Substitutions in a minibinder against a putative phosphoglycerate mutase

The target was a putative phosphoglycerate mutase from Acaryochloridaceae, possibly a single domain of it.

Target sequence: MAEVVWIARHGHRQDYADLGWRKRAERPHDPGLSAAGVVEAQDLAQCLKSESIEHIVASPFLRTVVTAAHTATALALPIQLEAGLGEHMSSKLFKHRPEPLPVDEMADRFPQVDRLYQSQIIPPFPETEEEALARAGKALQQLLDTFSGPLLIVTHELIGKGAVWGLVNQRPPVRFPTCSLTKLVHEQGEWKMAFTGKTSHLSQPRHPIPEIWNYLLRQIVHR

Starting minibinder: RTVAEKLREASRRGIDARFDLVDEIMRDIPDPAARREAFIDALIEAMGVTDPAEADRVRRELLQ

A model of the two together, with the target as the first chain:
Amino acid sequence: MAEVVWIARHGHRQDYADLGWRKRAERPHDPGLSAAGVVEAQDLAQCLKSESIEHIVASPFLRTVVTAAHTATALALPIQLEAGLGEHMSSKLFKHRPEPLPVDEMADRFPQVDRLYQSQIIPPFPETEEEALARAGKALQQLLDTFSGPLLIVTHELIGKGAVWGLVNQRPPVRFPTCSLTKLVHEQGEWKMAFTGKTSHLSQPRHPIPEIWNYLLRQIVHR
Amino acid sequence: RTVAEKLREASRRGIDARFDLVDEIMRDIPDPAARREAFIDALIEAMGVTDPAEADRVRRELLQ
Repeated sequence: MAEVVWIARHGHRQDYADLGWRKRAERPHDPGLSAAGVVEAQDLAQCLKSESIEHIVASPFLRTVVTAAHTATALALPIQLEAGLGEHMSSKLFKHRPEPLPVDEMADRFPQVDRLYQSQIIPPFPETEEEALARAGKALQQLLDTFSGPLLIVTHELIGKGAVWGLVNQRPPVRFPTCSLTKLVHEQGEWKMAFTGKTSHLSQPRHPIPEIWNYLLRQIVHR
Repeated sequence: RTVAEKLREASRRGIDARFDLVDEIMRDIPDPAARREAFIDALIEAMGVTDPAEADRVRRELLQ
């Protein structure tokens, strides 16, 4: 049974650095990382390479897979793609269910991806925030039932929150800056949060404002 | 209640609350330049930035 869970959020998004990207993109719901986000993912990998992580499970969206791939390379581990760690299926964020790339296509691009792993949870569309929080907690619990040894999950802001809350069975304050780390430890029959939102491993100045608000500023101006 | 207080609450709640606030700002302040200014001012306030030099730096970053 896993005694430690690491939770990382994906790096800075491509569409936040390139404001025209979404108009040009074939798959605007599924941005990868910006150049700054790649540096964050590399810094994260450098931090985690000395840890005793045995399993890496990522949300199937491109930004989380790219983030996880740097750590997977550093640790020589495969990546399992779990839809239950996927973004909040918000009808405010998406008009239609956002589909990640098929697993085989993602594995062609990222050889660390395990083609044989099958998601244990497929999120409904749409989801309320509370439904997404609950789904995230269930997904992490099922991954802990499946994998023995220290686990890294790479996911999204709301889903990371739901994973913490579902596992510690409380609602402590949590933070999820891009490529931050949150660590959960199992002690005496309980899961506890050792820390949340750690960014001391990141080499570049953090954006002073959560990137979602910078993105939403553009919506305020251009709609 | 101020836009800054609404921003703090929406940040704690999640993505849907954040989009709801954007819709409210768009409805309440129809002029794009005015709503950009109001949103930026509210963000700086919500972050607790009181040093004018730091506030100017944050404003410049938001306008990029």

All structures and outcomes here were computed rather than measured, so each verdict is a prediction untested by experiment.

The first mutant paired Leu21Asp in the binder's second helix with Glu61Leu in its fourth, and computed binding went down. Neither it nor the starting design could be placed reliably on the target, so no contacts explained the loss, and the two substitutions could not be judged separately. The starting sequence remained the working design.

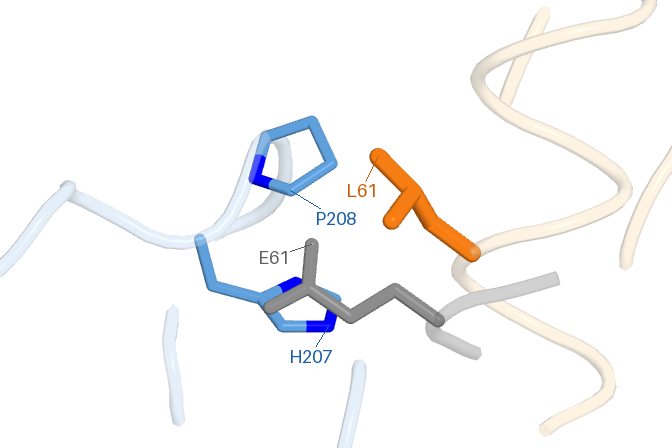
Glu61Leu near target His207 and Pro208, with the old side chain in gray, the new one in orange and target residues in blue. Here and below, any dashes link polar atoms that lie close in one sampled model; the discussion ignores those that don't recur across predictions.

Asp16Val, in the second helix, was predicted to be deleterious. It exchanged a carboxylate for a branched hydrocarbon that cannot form side-chain hydrogen bonds. With the binding mode uncertain before and after, no particular interaction could be blamed.

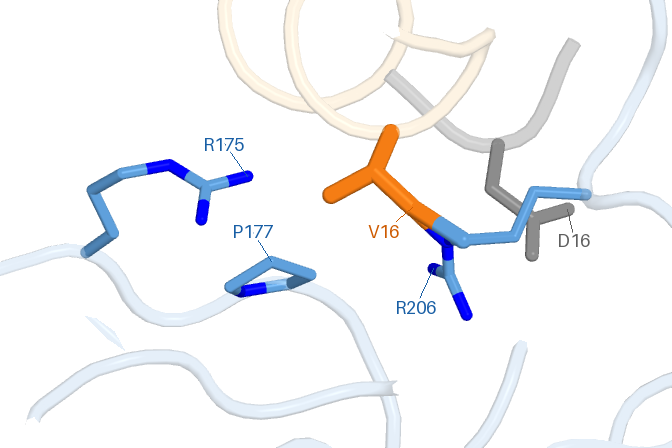
Asp16Val near target Arg175, Pro177 and Arg206, with the old binder overlaid on the new pose.

The Phe19Asn mutant, also altered in the second helix, was expected to be a weaker binder. A small polar amide offers less packing surface than an aromatic ring and is less favorable in a helix. Either might have mattered, but no dependable pose emerged.

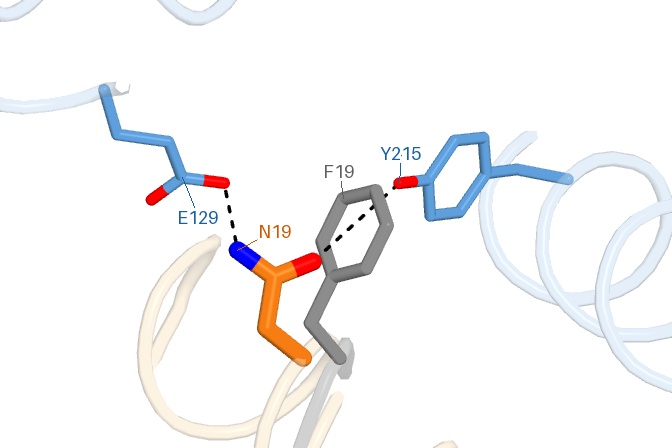
Phe19Asn near target Glu129 and Tyr215, with the old binder overlaid on the new pose.

Combining Arg12Trp in the first helix with Leu21His in the second lowered computed binding. The placement on the target stayed unresolved. Both mutants lacking Leu21 had now fared worse, but each carried another substitution, so the leucine's importance was not established.

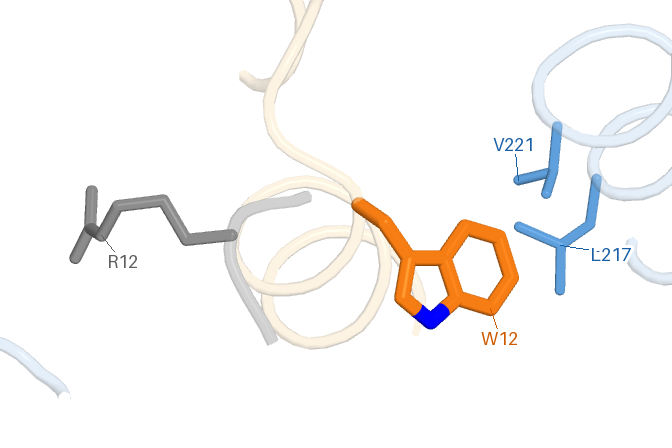
Arg12Trp near target Leu217 and Val221, with the old binder overlaid on the new pose.

With Arg18Phe, in the second helix, predicted binding fell. A flexible, positively charged side chain gave way to a rigid nonpolar ring, and there were no trustworthy contacts to show why this was unfavorable.

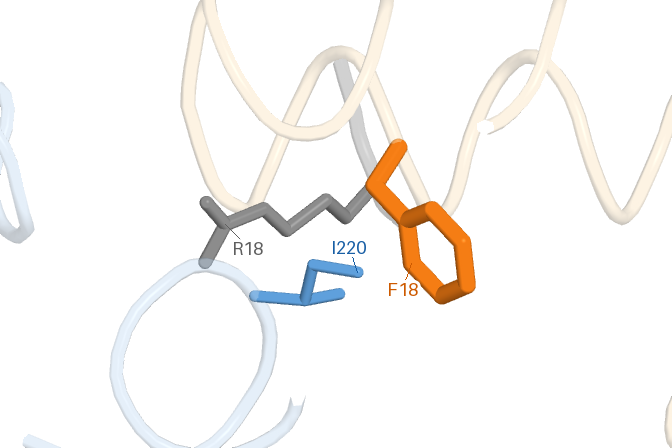
Arg18Phe near target Ile220, with the old binder overlaid on the new pose.

Val58Met, in the fourth helix, was predicted to be neutral. The side chain became longer and more flexible while staying hydrophobic, and the binder still had no well-defined position. Valine was retained.

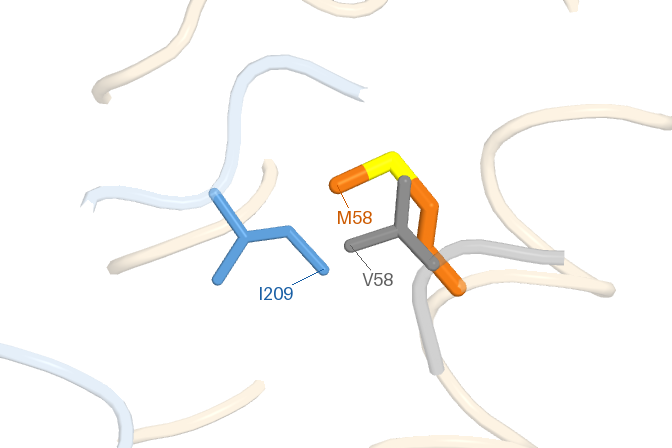
Val58Met near target Ile209, with the old binder overlaid on the new pose.

Arg35Asp, in the third helix, was expected to give a weaker binder. It reversed the charge and shortened the side chain, but the models were too uncertain to say whether the cost arose at the interface or within the binder.

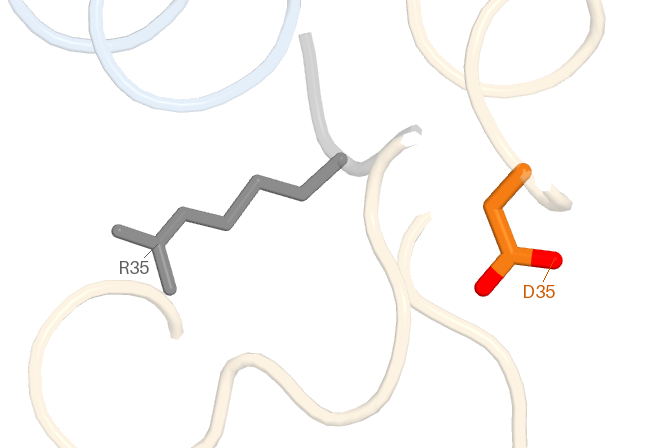
Arg35Asp, with the old binder overlaid on the new pose and no target residue close enough to draw.

Phe39Ile, in the same helix, left computed binding about the same. Trading an aromatic ring for a smaller aliphatic group did nothing to settle the pose, and the substitution was not kept.

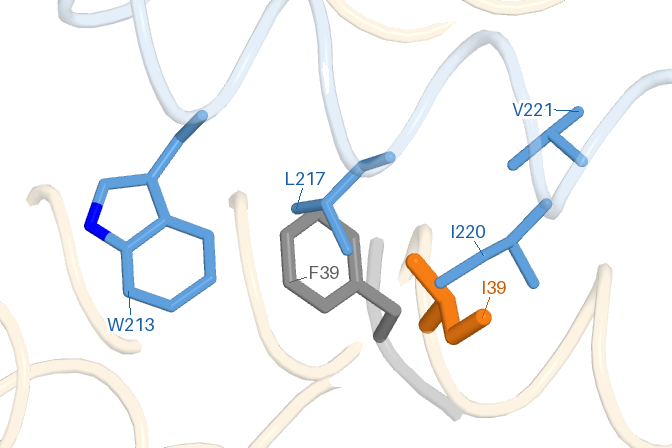
Phe39Ile near target Trp213, Leu217, Ile220 and Val221.

Ala17Val, in the second helix, was predicted to be deleterious. Valine's branching close to the backbone suits a helix less well than alanine's methyl group, a possible cause that no reliable contacts could confirm. The working design was still the starting sequence.

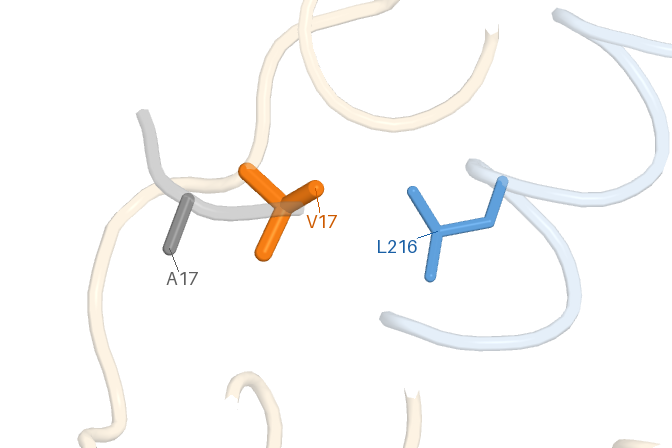
Ala17Val near target Leu216, with the old binder overlaid on the new pose.

The mutant carrying Ser11Met in the first helix and Phe19Met in the second was expected to be a stronger binder. Where there had been no dependable pose, the binder now took a defined position, with Met11 against the target's Trp213 and Met19 against its Lys92. Methionine can adapt to both an indole ring and the hydrocarbon stem of a lysine, which may have helped the binder settle. Unlike the asparagine tried earlier, it also kept position 19 nonpolar. Neither substitution could be credited alone, and both entered the working design.

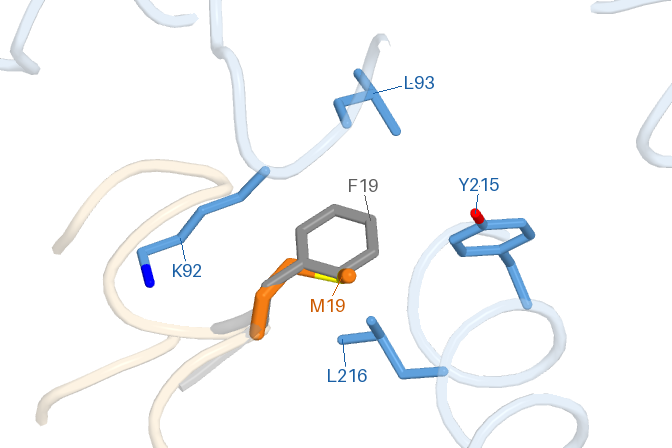
Phe19Met near target Lys92, Leu93, Tyr215 and Leu216.

Glu61Arg, in the fourth helix, made no appreciable difference to computed binding. The glutamate had formed a hydrogen bond with target His207, whereas the arginine rested against neighboring Pro208. One contact may have compensated for the other, suggesting that this target loop did not require a negative charge opposite it. Glu61 stayed.

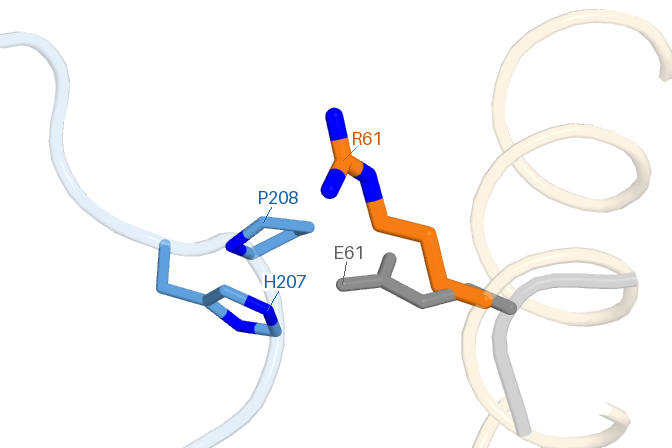
Glu61Arg near target His207 and Pro208.

Computed binding went up with Leu7Ile in the first helix. Both leucine and isoleucine packed against target Trp213, so a change of partner did not explain the gain. The two are isomers, and moving the branch point may have given a closer fit to the flat indole. Ile7 was carried forward.

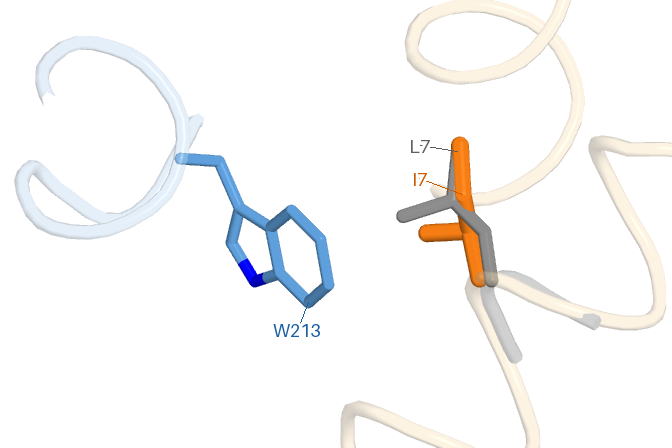
Leu7Ile beside target Trp213.

Asp23Ser, in the second helix, was predicted to be beneficial. The aspartate had formed a salt bridge with target Arg223, while the serine made no lasting contact. Elsewhere, binder Glu61 regained its hydrogen bond to target His207, and binder Leu62 came to lie against target Asn214. A salt bridge to the target's flexible terminal residue may have been worth little, and releasing it perhaps let the fourth helix seat better. Ser23 joined the working design.

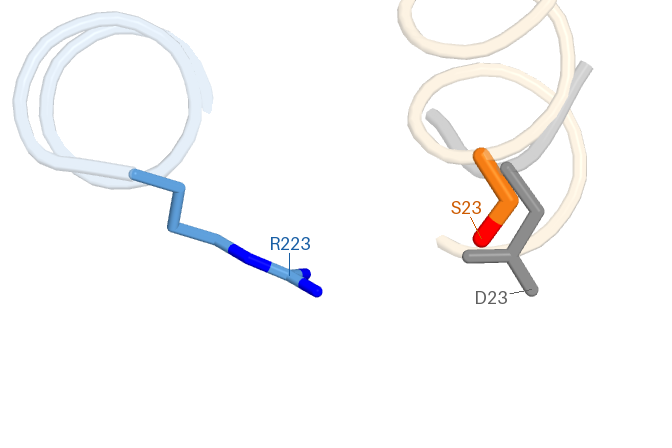
Asp23Ser near target Arg223.

Val3Leu, near the start of the first helix, was expected to weaken binding. Neither side chain touched the target consistently, yet contacts shifted elsewhere. Binder Arg13 lost its packing against target Glu129, Met19 lost its contact with target Leu93, and Leu62 moved from target Asn214 to Ile209. The larger residue may have altered the packing of the binder's own helices and so disturbed the interface indirectly. Val3 was retained.

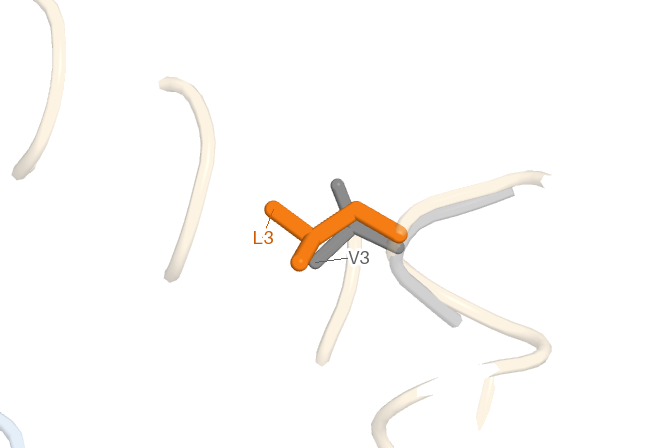
Val3Leu, with no target residue close enough to draw.

Met11Asp, in the first helix, raised computed binding. Methionine had only packed against target Trp213, whereas aspartate both packed against it and formed a hydrogen bond with it. The indole NH is a natural donor for a carboxylate, so this position may have rewarded a polar group that also preserved the packing. Nearby, binder Arg13 gained a backbone hydrogen bond to target Lys161 but stopped packing against Glu129, and binder Gly14 lost its backbone hydrogen bond to that glutamate. Binder Asp16 moved up against Glu129, bringing like charges together. The net predicted gain came despite that potential repulsion, and Asp11 was kept.

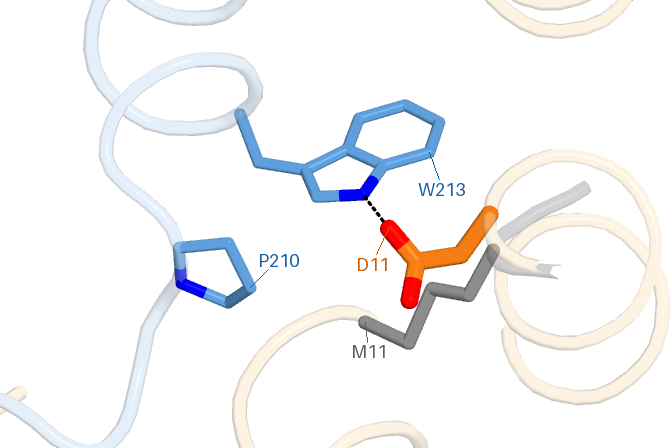
Met11Asp near target Pro210 and Trp213.

The best design overall therefore differed from the start by Leu7Ile, Ser11Asp, Phe19Met and Asp23Ser. It was expected to be a far stronger binder, and its interface was modelled with confidence.

Final minibinder: RTVAEKIREADRRGIDARMDLVSEIMRDIPDPAARREAFIDALIEAMGVTDPAEADRVRRELLQ

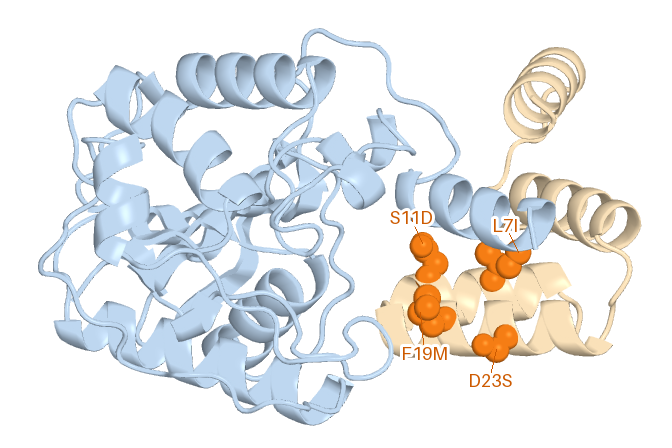
The final complex, with the target in pale blue, the binder in pale orange and the side chains that differ from the start as orange spheres.

Against this target, the predictions favored a binder that covered the hydrophobic face of the helix running from Ile212 to Val221. Target Trp213 was the center of the site, surrounded by binder Ile7, Ala10, Asp11, Arg18, Phe39 and Leu43. Isoleucine was preferred to leucine at position 7, and a hydrogen-bonding aspartate to methionine at position 11. Nonpolar side chains extended the cover, with binder Ile15 on target Leu93 and Ile212, Val22 and Met26 on Ile220, and Phe39, Ile40 and Leu62 on Leu217. Binder Leu43, Met47, Val49 and Val58 lay along the target loop from Pro208 to Pro210. Most of these packing positions were supported by the final model alone.

Beside this patch, the model favored complementary charges. Binder Arg13 paired with target Glu129, Arg18 with Glu157 and Asp20 with Lys92. Binder Asp16 formed a hydrogen bond with target Ser90, and Arg35 with the backbone of Arg223. These contacts were consistent with the predicted losses on replacing Asp16, Arg18 and Arg35, although those mutants predated a reliable pose. Position 61 accepted either glutamate or arginine. Methionine at position 19 was part of a beneficial pair but had no steady contact in the final model, leaving its role uncertain.

The predictions also argued against valine at position 17, asparagine at position 19 and leucine at position 3, where even a residue away from the target appeared to affect the fit. At position 23 they favored a small neutral serine over an aspartate paired with target Arg223, a sign that a salt bridge at the edge of this site was not necessarily worth keeping.